# Reading a minibinder's interface with a DUF1474 protein

The surface this binder covers is mostly helical, a stretch of leucine, isoleucine, methionine and phenylalanine side chains with polar and charged groups among them. It belongs to a DUF1474 family protein from Mammaliicoccus.

Target sequence: MNNNLWEIGNIQSDLDILKDKISDLVQSNFYITEDYFDSECLEDMKAVEWFGMSYRELRIKTNQSHELLLIYQKEMAKLVMQFDKVLSNMREGDSNV

Starting minibinder, 83 residues: MSEEEIEEQIKVNQLEGDIANDIVFLDQNSDLLGEELEKLINVLLGVAQVLWPQMSEKSREAFIARLKEEGKGEEYIKVLLAN

This is the structural model for those sequences.
């Protein structure tokens, strides 16, 4: 059994989890646009007041989205390093054989 | 083919499908995640290059077809086949 193929499979499984997390974040951002930015502009004073009353919740949701993006960037960097190591092993093994 | 060689072939072909889907997914989300995403696509292309000789012709065709479905797919195919 090729140990490199096993390792690639393990890293690929972690990437699948990250893909699901990214998809969930994309969906969450879509809900923010629907809930707070569904019209091109705020058409009357009532809409303006509603938006102002929603500011705290919008701020929390956008801050959470930003924090998750930062976390996912770090997870992605980790996966790059893991794939790089396995790739180097596979290329070094080919050269030595 | 020995049983071990058949199992390895199945694994390589399975990873091929997964890697192609990963590259497409990452390309579709490239604006969201920035530079780290491009690095990940590049290492995945590298893995695909190393596995390429072990892939069946059917799997190679499927990989290329999957990449062609997306906007930057032709660029990735050039890198893959440049050897």
């Amino acid at each position: 059994m090729n140990n490199n193929l096993w390792e690639i499979g393990n890293i690929q499984s972690d990437l699948d989890i990250l893909k699901d997390k990214i998809s969930d974040l994309v969906q969450s951002n879509f809900y923010i646009t629907e809930d707070y930015f569904d019209s091109e502009c705020l058409e009357d004073m009532k809409a303006v007041e509603w938006f102002g009353m929603s500011y705290r919740e919008l701020r929390i949701k956008t801050n959470q989205s930003h924090e998750l993006l930062l976390i996912y960037q770090k997870e992605m960097a980790k996966l790059v390093m893991q794939f790089d190591k396995v790739l180097s092993n596979m290329r070094e093994g080919d050269s030595n054989v | 083919m020995s049983e071990e060689e058949i199992e390895e072939q199945i694994k390589v072909n399975q990873l091929e499908g997964d890697i192609a889907n990963d590259i497409v997914f990452l390309d579709q989300n490239s604006d969201l995640l920035g530079e780290e995403l491009e690095k990940l696509i590049n290492v995945l292309l590298g893995v695909a290059q190393v596995l390429w000789p072990q892939m069946s012709e059917k799997s190679r065709e499927a990989f290329i077809a999957r990449l062609k479905e997306e906007g930057k797919g032709e660029e990735y195919i050039k890198v893959l086949l440049a050897n």

Every structure and outcome here reflects a computer model's view of the interface, and none is a laboratory measurement. Each mutant is made from, and compared with, the best design so far, called the incumbent. Residues belong to the binder unless marked as the target's.

## F25Q

Problem: Can glutamine stand in for phenylalanine on helix 1?

Solution: F25Q ranks far lower. F25 lies against target K19 and I22, whereas the mutant cannot be placed reliably. A polar amide probably cannot replace the ring's broad nonpolar face.

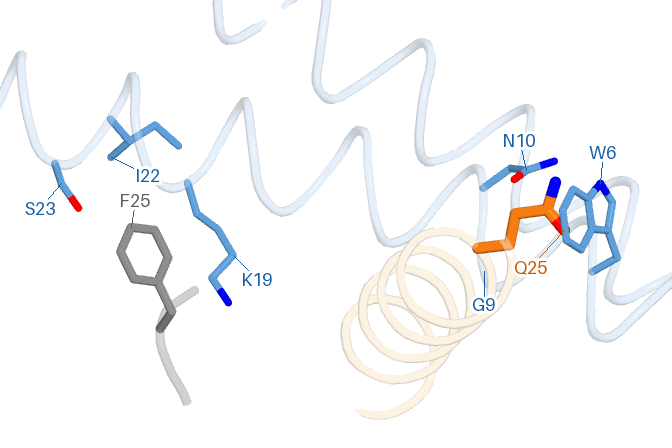
F25Q overlaid on the incumbent's pose near target K19 and I22, with the old side chain gray, the new one orange and target residues blue. Only one of the repeated predictions is pictured each time, with dashes for its possible hydrogen bonds; only those that persist from model to model count as bonds in the text.

## E36P

Problem: What does proline do early in helix 2?

Solution: E36P is predicted to bind more tightly and becomes the incumbent. Glutamate touches target M76 and A77, and proline keeps the methionine contact. Proline often suits a helix's first turn, and removing a charge beside nonpolar residues may also help.

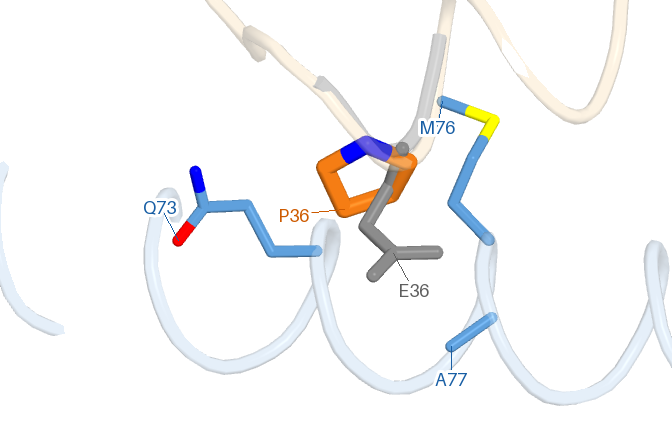
E36P beside target Q73, M76 and A77.

## L15E

Problem: How does an acid fare in place of this helix 1 leucine?

Solution: Predicted binding is far weaker. L15 rests on target L5 and I8, and with glutamate no dependable arrangement emerges. Burying a charge there is probably costly.

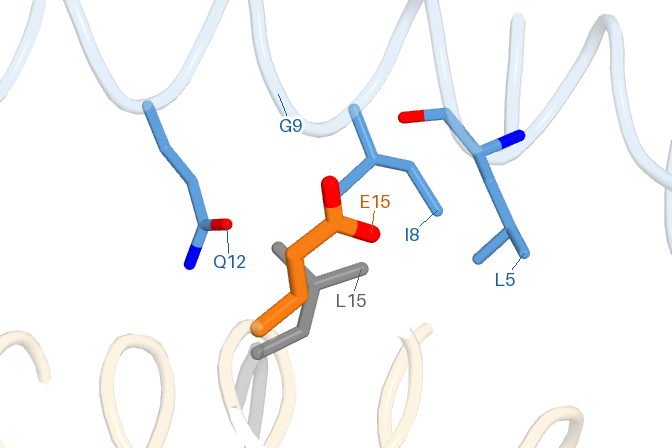
L15E with target L5, I8 and Q12.

## K11H/V50W

Problem: What if histidine enters helix 1 and tryptophan enters helix 2?

Solution: The pair is inferior by the score. K11 touches target M1 and L5, while H11 keeps only the latter and hydrogen-bonds to its backbone. W50 retains valine's contact with target M90 and bonds to that backbone. Extra hydrogen bonds evidently guarantee no gain, and neither replacement can be blamed alone.

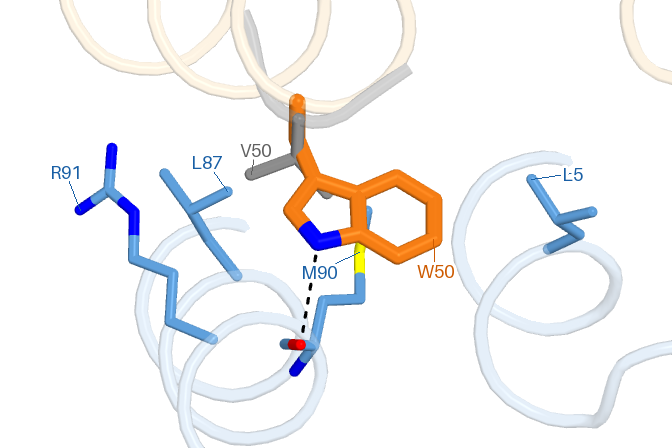
V50W near target L87, M90 and R91.

## D18E

Problem: Does lengthening this helix 1 acid matter?

Solution: D18E ranks about the same, so D18 stays. Both side chains meet target Q12, suggesting room for the extra methylene.

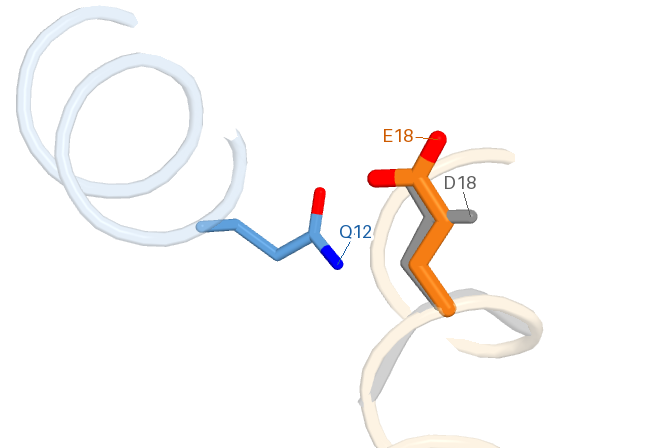
D18E next to target Q12.

## V47A

Problem: What follows from trimming a helix 2 valine to alanine?

Solution: The mutant is predicted to bind more weakly. Valine reaches target I8 and L87, but alanine reaches only the leucine, and D18 also loses target Q12. The branched side chain seems to bridge two parts of the site.

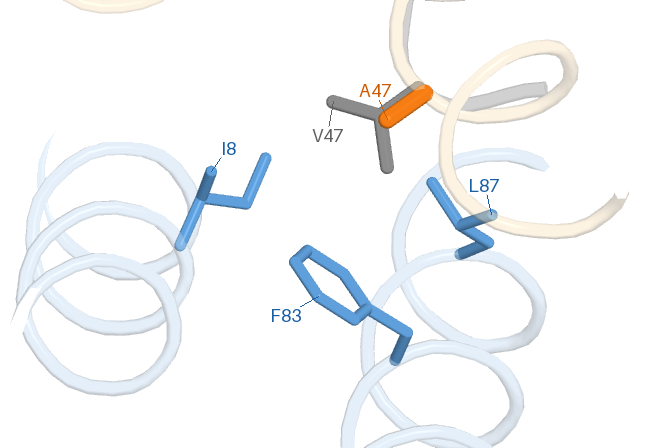
V47A among target I8, F83 and L87.

## D22R/L32I

Problem: How do a charge reversal and a leucine isomer work together on helix 1?

Solution: They rank far lower. D22 forms a salt bridge with target K19 and a hydrogen bond with target Q12, while L32 only grazes target V26 and L69. The mutant's placement is uncertain. Arginine facing lysine is a plausible cause, though this pair cannot isolate it.

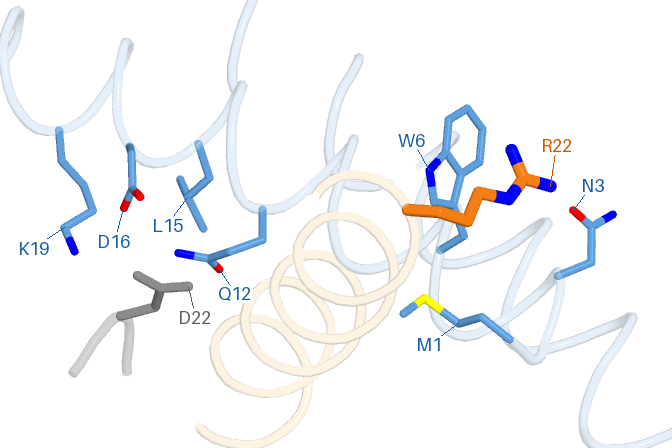
D22R overlaid on the incumbent's pose near target Q12, D16 and K19.

## F25N

Problem: What about asparagine at position 25?

Solution: F25N is far inferior by the score. The ring's fit against target K19 and I22 gives way to an unresolved complex. Both amides fare badly, which points to a need for nonpolar bulk.

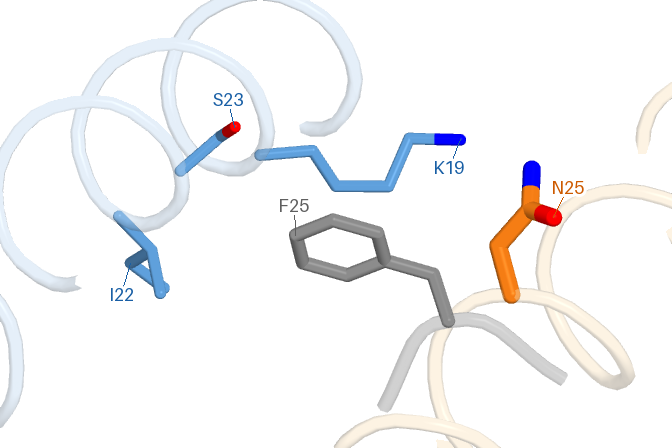
F25N with target K19, I22 and S23.

## D18T

Problem: Can threonine take over from aspartate at position 18?

Solution: D18T ranks lower. The contact with target Q12 persists, but L44 loses target L15. Since glutamate is tolerated, the lost charge or threonine's poorer fit in a helix may be responsible.

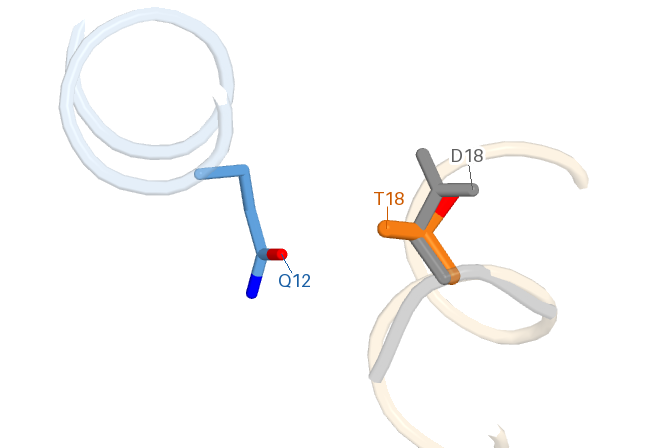
D18T beside target Q12.

## L15R/K39M

Problem: What happens with arginine on helix 1 and methionine on helix 2?

Solution: Modelled binding is far weaker. In the incumbent, L15 meets target L5 and I8, and K39 meets target V80, but the mutant finds no convincing position. The L15E result casts suspicion on a charge at 15, without clearing K39M.

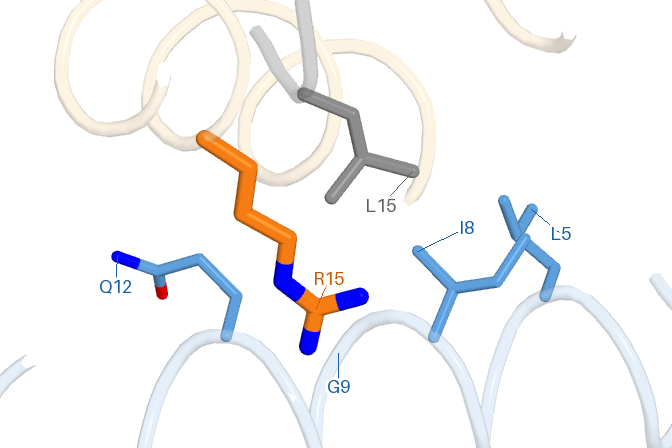
L15R near target L5, I8 and Q12.

## Q49K/E70S

Problem: What comes of lysine in helix 2 together with serine in a loop?

Solution: This mutant ranks higher, and both replacements carry forward. Q49 brushes target R91, whereas K49 makes no lasting contact, nor does either residue at 70. V47 gains target M90, but the contacts do not clearly explain the improvement or apportion it.

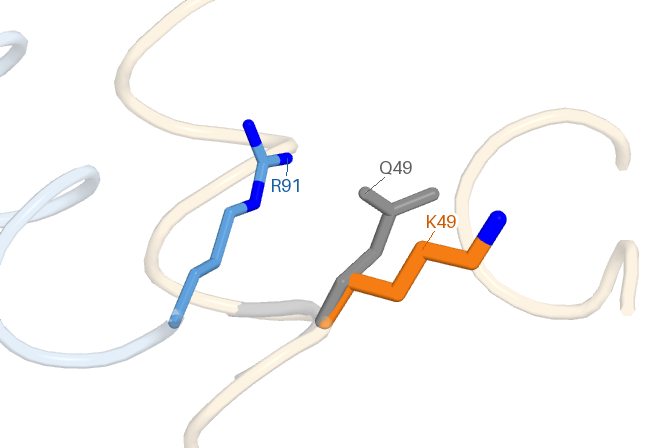
Q49K and target R91.

## D22Q

Problem: Will a neutral amide serve at position 22?

Solution: D22Q is predicted to bind far more weakly. Aspartate bonds with target Q12 and K19, and glutamine yields no trustworthy complex. These polar links apparently outweigh any repulsion from nearby target D16.

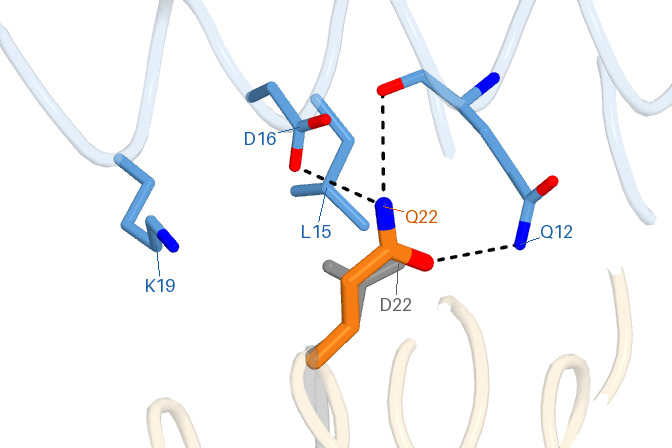
D22Q amid target Q12, L15, D16 and K19.

## L40K

Problem: How does lysine compare with leucine at this helix 2 position?

Solution: L40K ranks far lower. Leucine nestles among target M76, L79, V80 and F83, while the lysine mutant has no reliable placement. That nonpolar patch probably offers nothing to offset a buried charge.

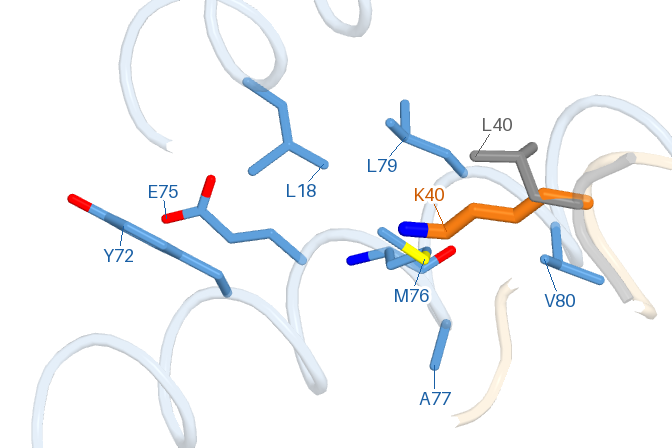
L40K overlaid on the incumbent's pose near target M76, L79 and V80.

## L37A

Problem: What if L37, on helix 2, shrinks to alanine?

Solution: Far superior by the score, L37A becomes the incumbent. Leucine presses on target M76, which alanine only skims. K39 also loosens from target V80, and V47 from target M90. These losses do not explain the gain, though relief of crowding is one possibility.

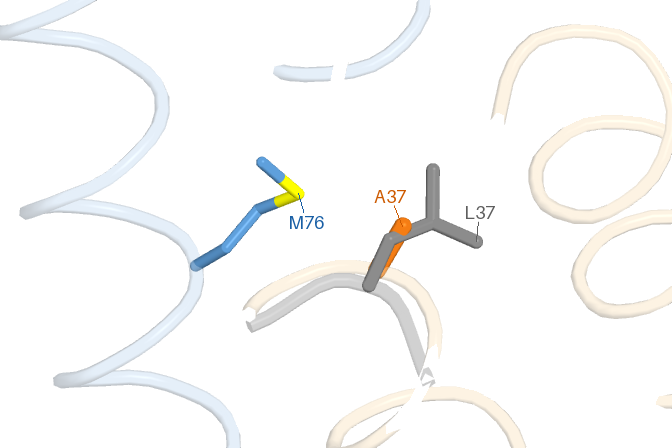
L37A beside target M76.

## E8D

Problem: Does shortening an acid early in helix 1 change anything?

Solution: Predicted binding is essentially unchanged, and E8 remains. Either acid lies against target L5, so length seems unimportant here.

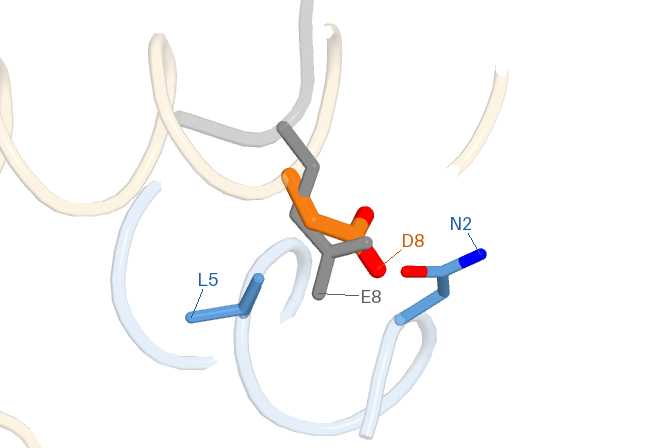
E8D with target N2 and L5.

## K39R

Problem: How does arginine compare with lysine on helix 2?

Solution: The two rank about level, so K39 is kept. Arginine settles against target V80, which lysine scarcely reaches, but the fuller contact brings no clear benefit.

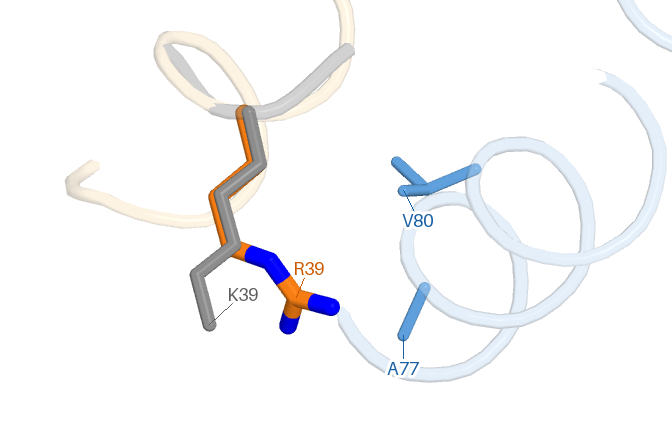
K39R near target A77 and V80.

## L40Y

Problem: What does tyrosine do at position 40?

Solution: L40Y is predicted to bind far more weakly. Tyrosine keeps leucine's partners and adds target L15, while L26 gains target M76 and L51 gains target M90. However, D18 loses target Q12 and V50 loses target L87. The larger, hydroxyl-bearing ring may shift the helices into a poorer fit.

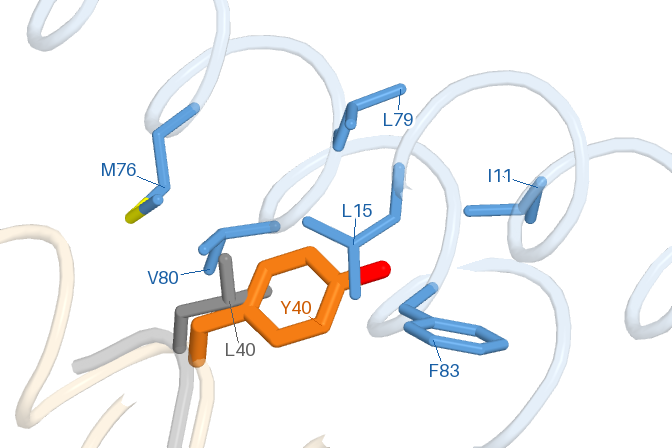
L40Y among target L15, M76, L79, V80 and F83.

## E36P/L37A/Q49K/E70S

The best design of the series carries these replacements. It ranks far higher than the start, and its interface is predicted with confidence.

Final sequence: MSEEEIEEQIKVNQLEGDIANDIVFLDQNSDLLGEPAEKLINVLLGVAKVLWPQMSEKSREAFIARLKESGKGEEYIKVLLAN

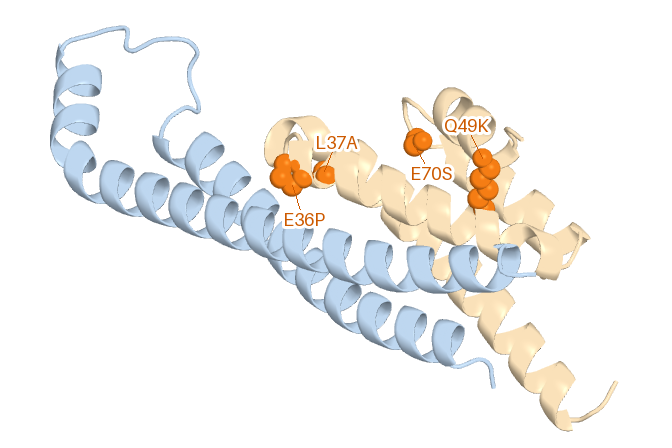
The final complex, with the target pale blue, the binder pale orange and side chains that differ from the start as orange spheres.

## What this target wants

On helix 1, the predictions favor leucine at 15 against target L5 and I8, and phenylalanine at 25 against target K19 and I22. Between them they favor aspartate at 22, bonded to target Q12 and K19. Either acid suits position 8 or 18.

On helix 2, they favor leucine at 40 in the patch formed by target M76, L79, V80 and F83, and valine at 47 spanning target I8 and L87. Near target M76, compact P36 and A37 are preferred. K49 and S70 are favored as a pair, without steady contacts of their own.

The predictions argue against charge at 15 or 40, tyrosine at 40, the amides tried at 22 and 25, threonine at 18 and alanine at 47. They appear to reward side chains that match the local size and polarity more than those that simply add contacts.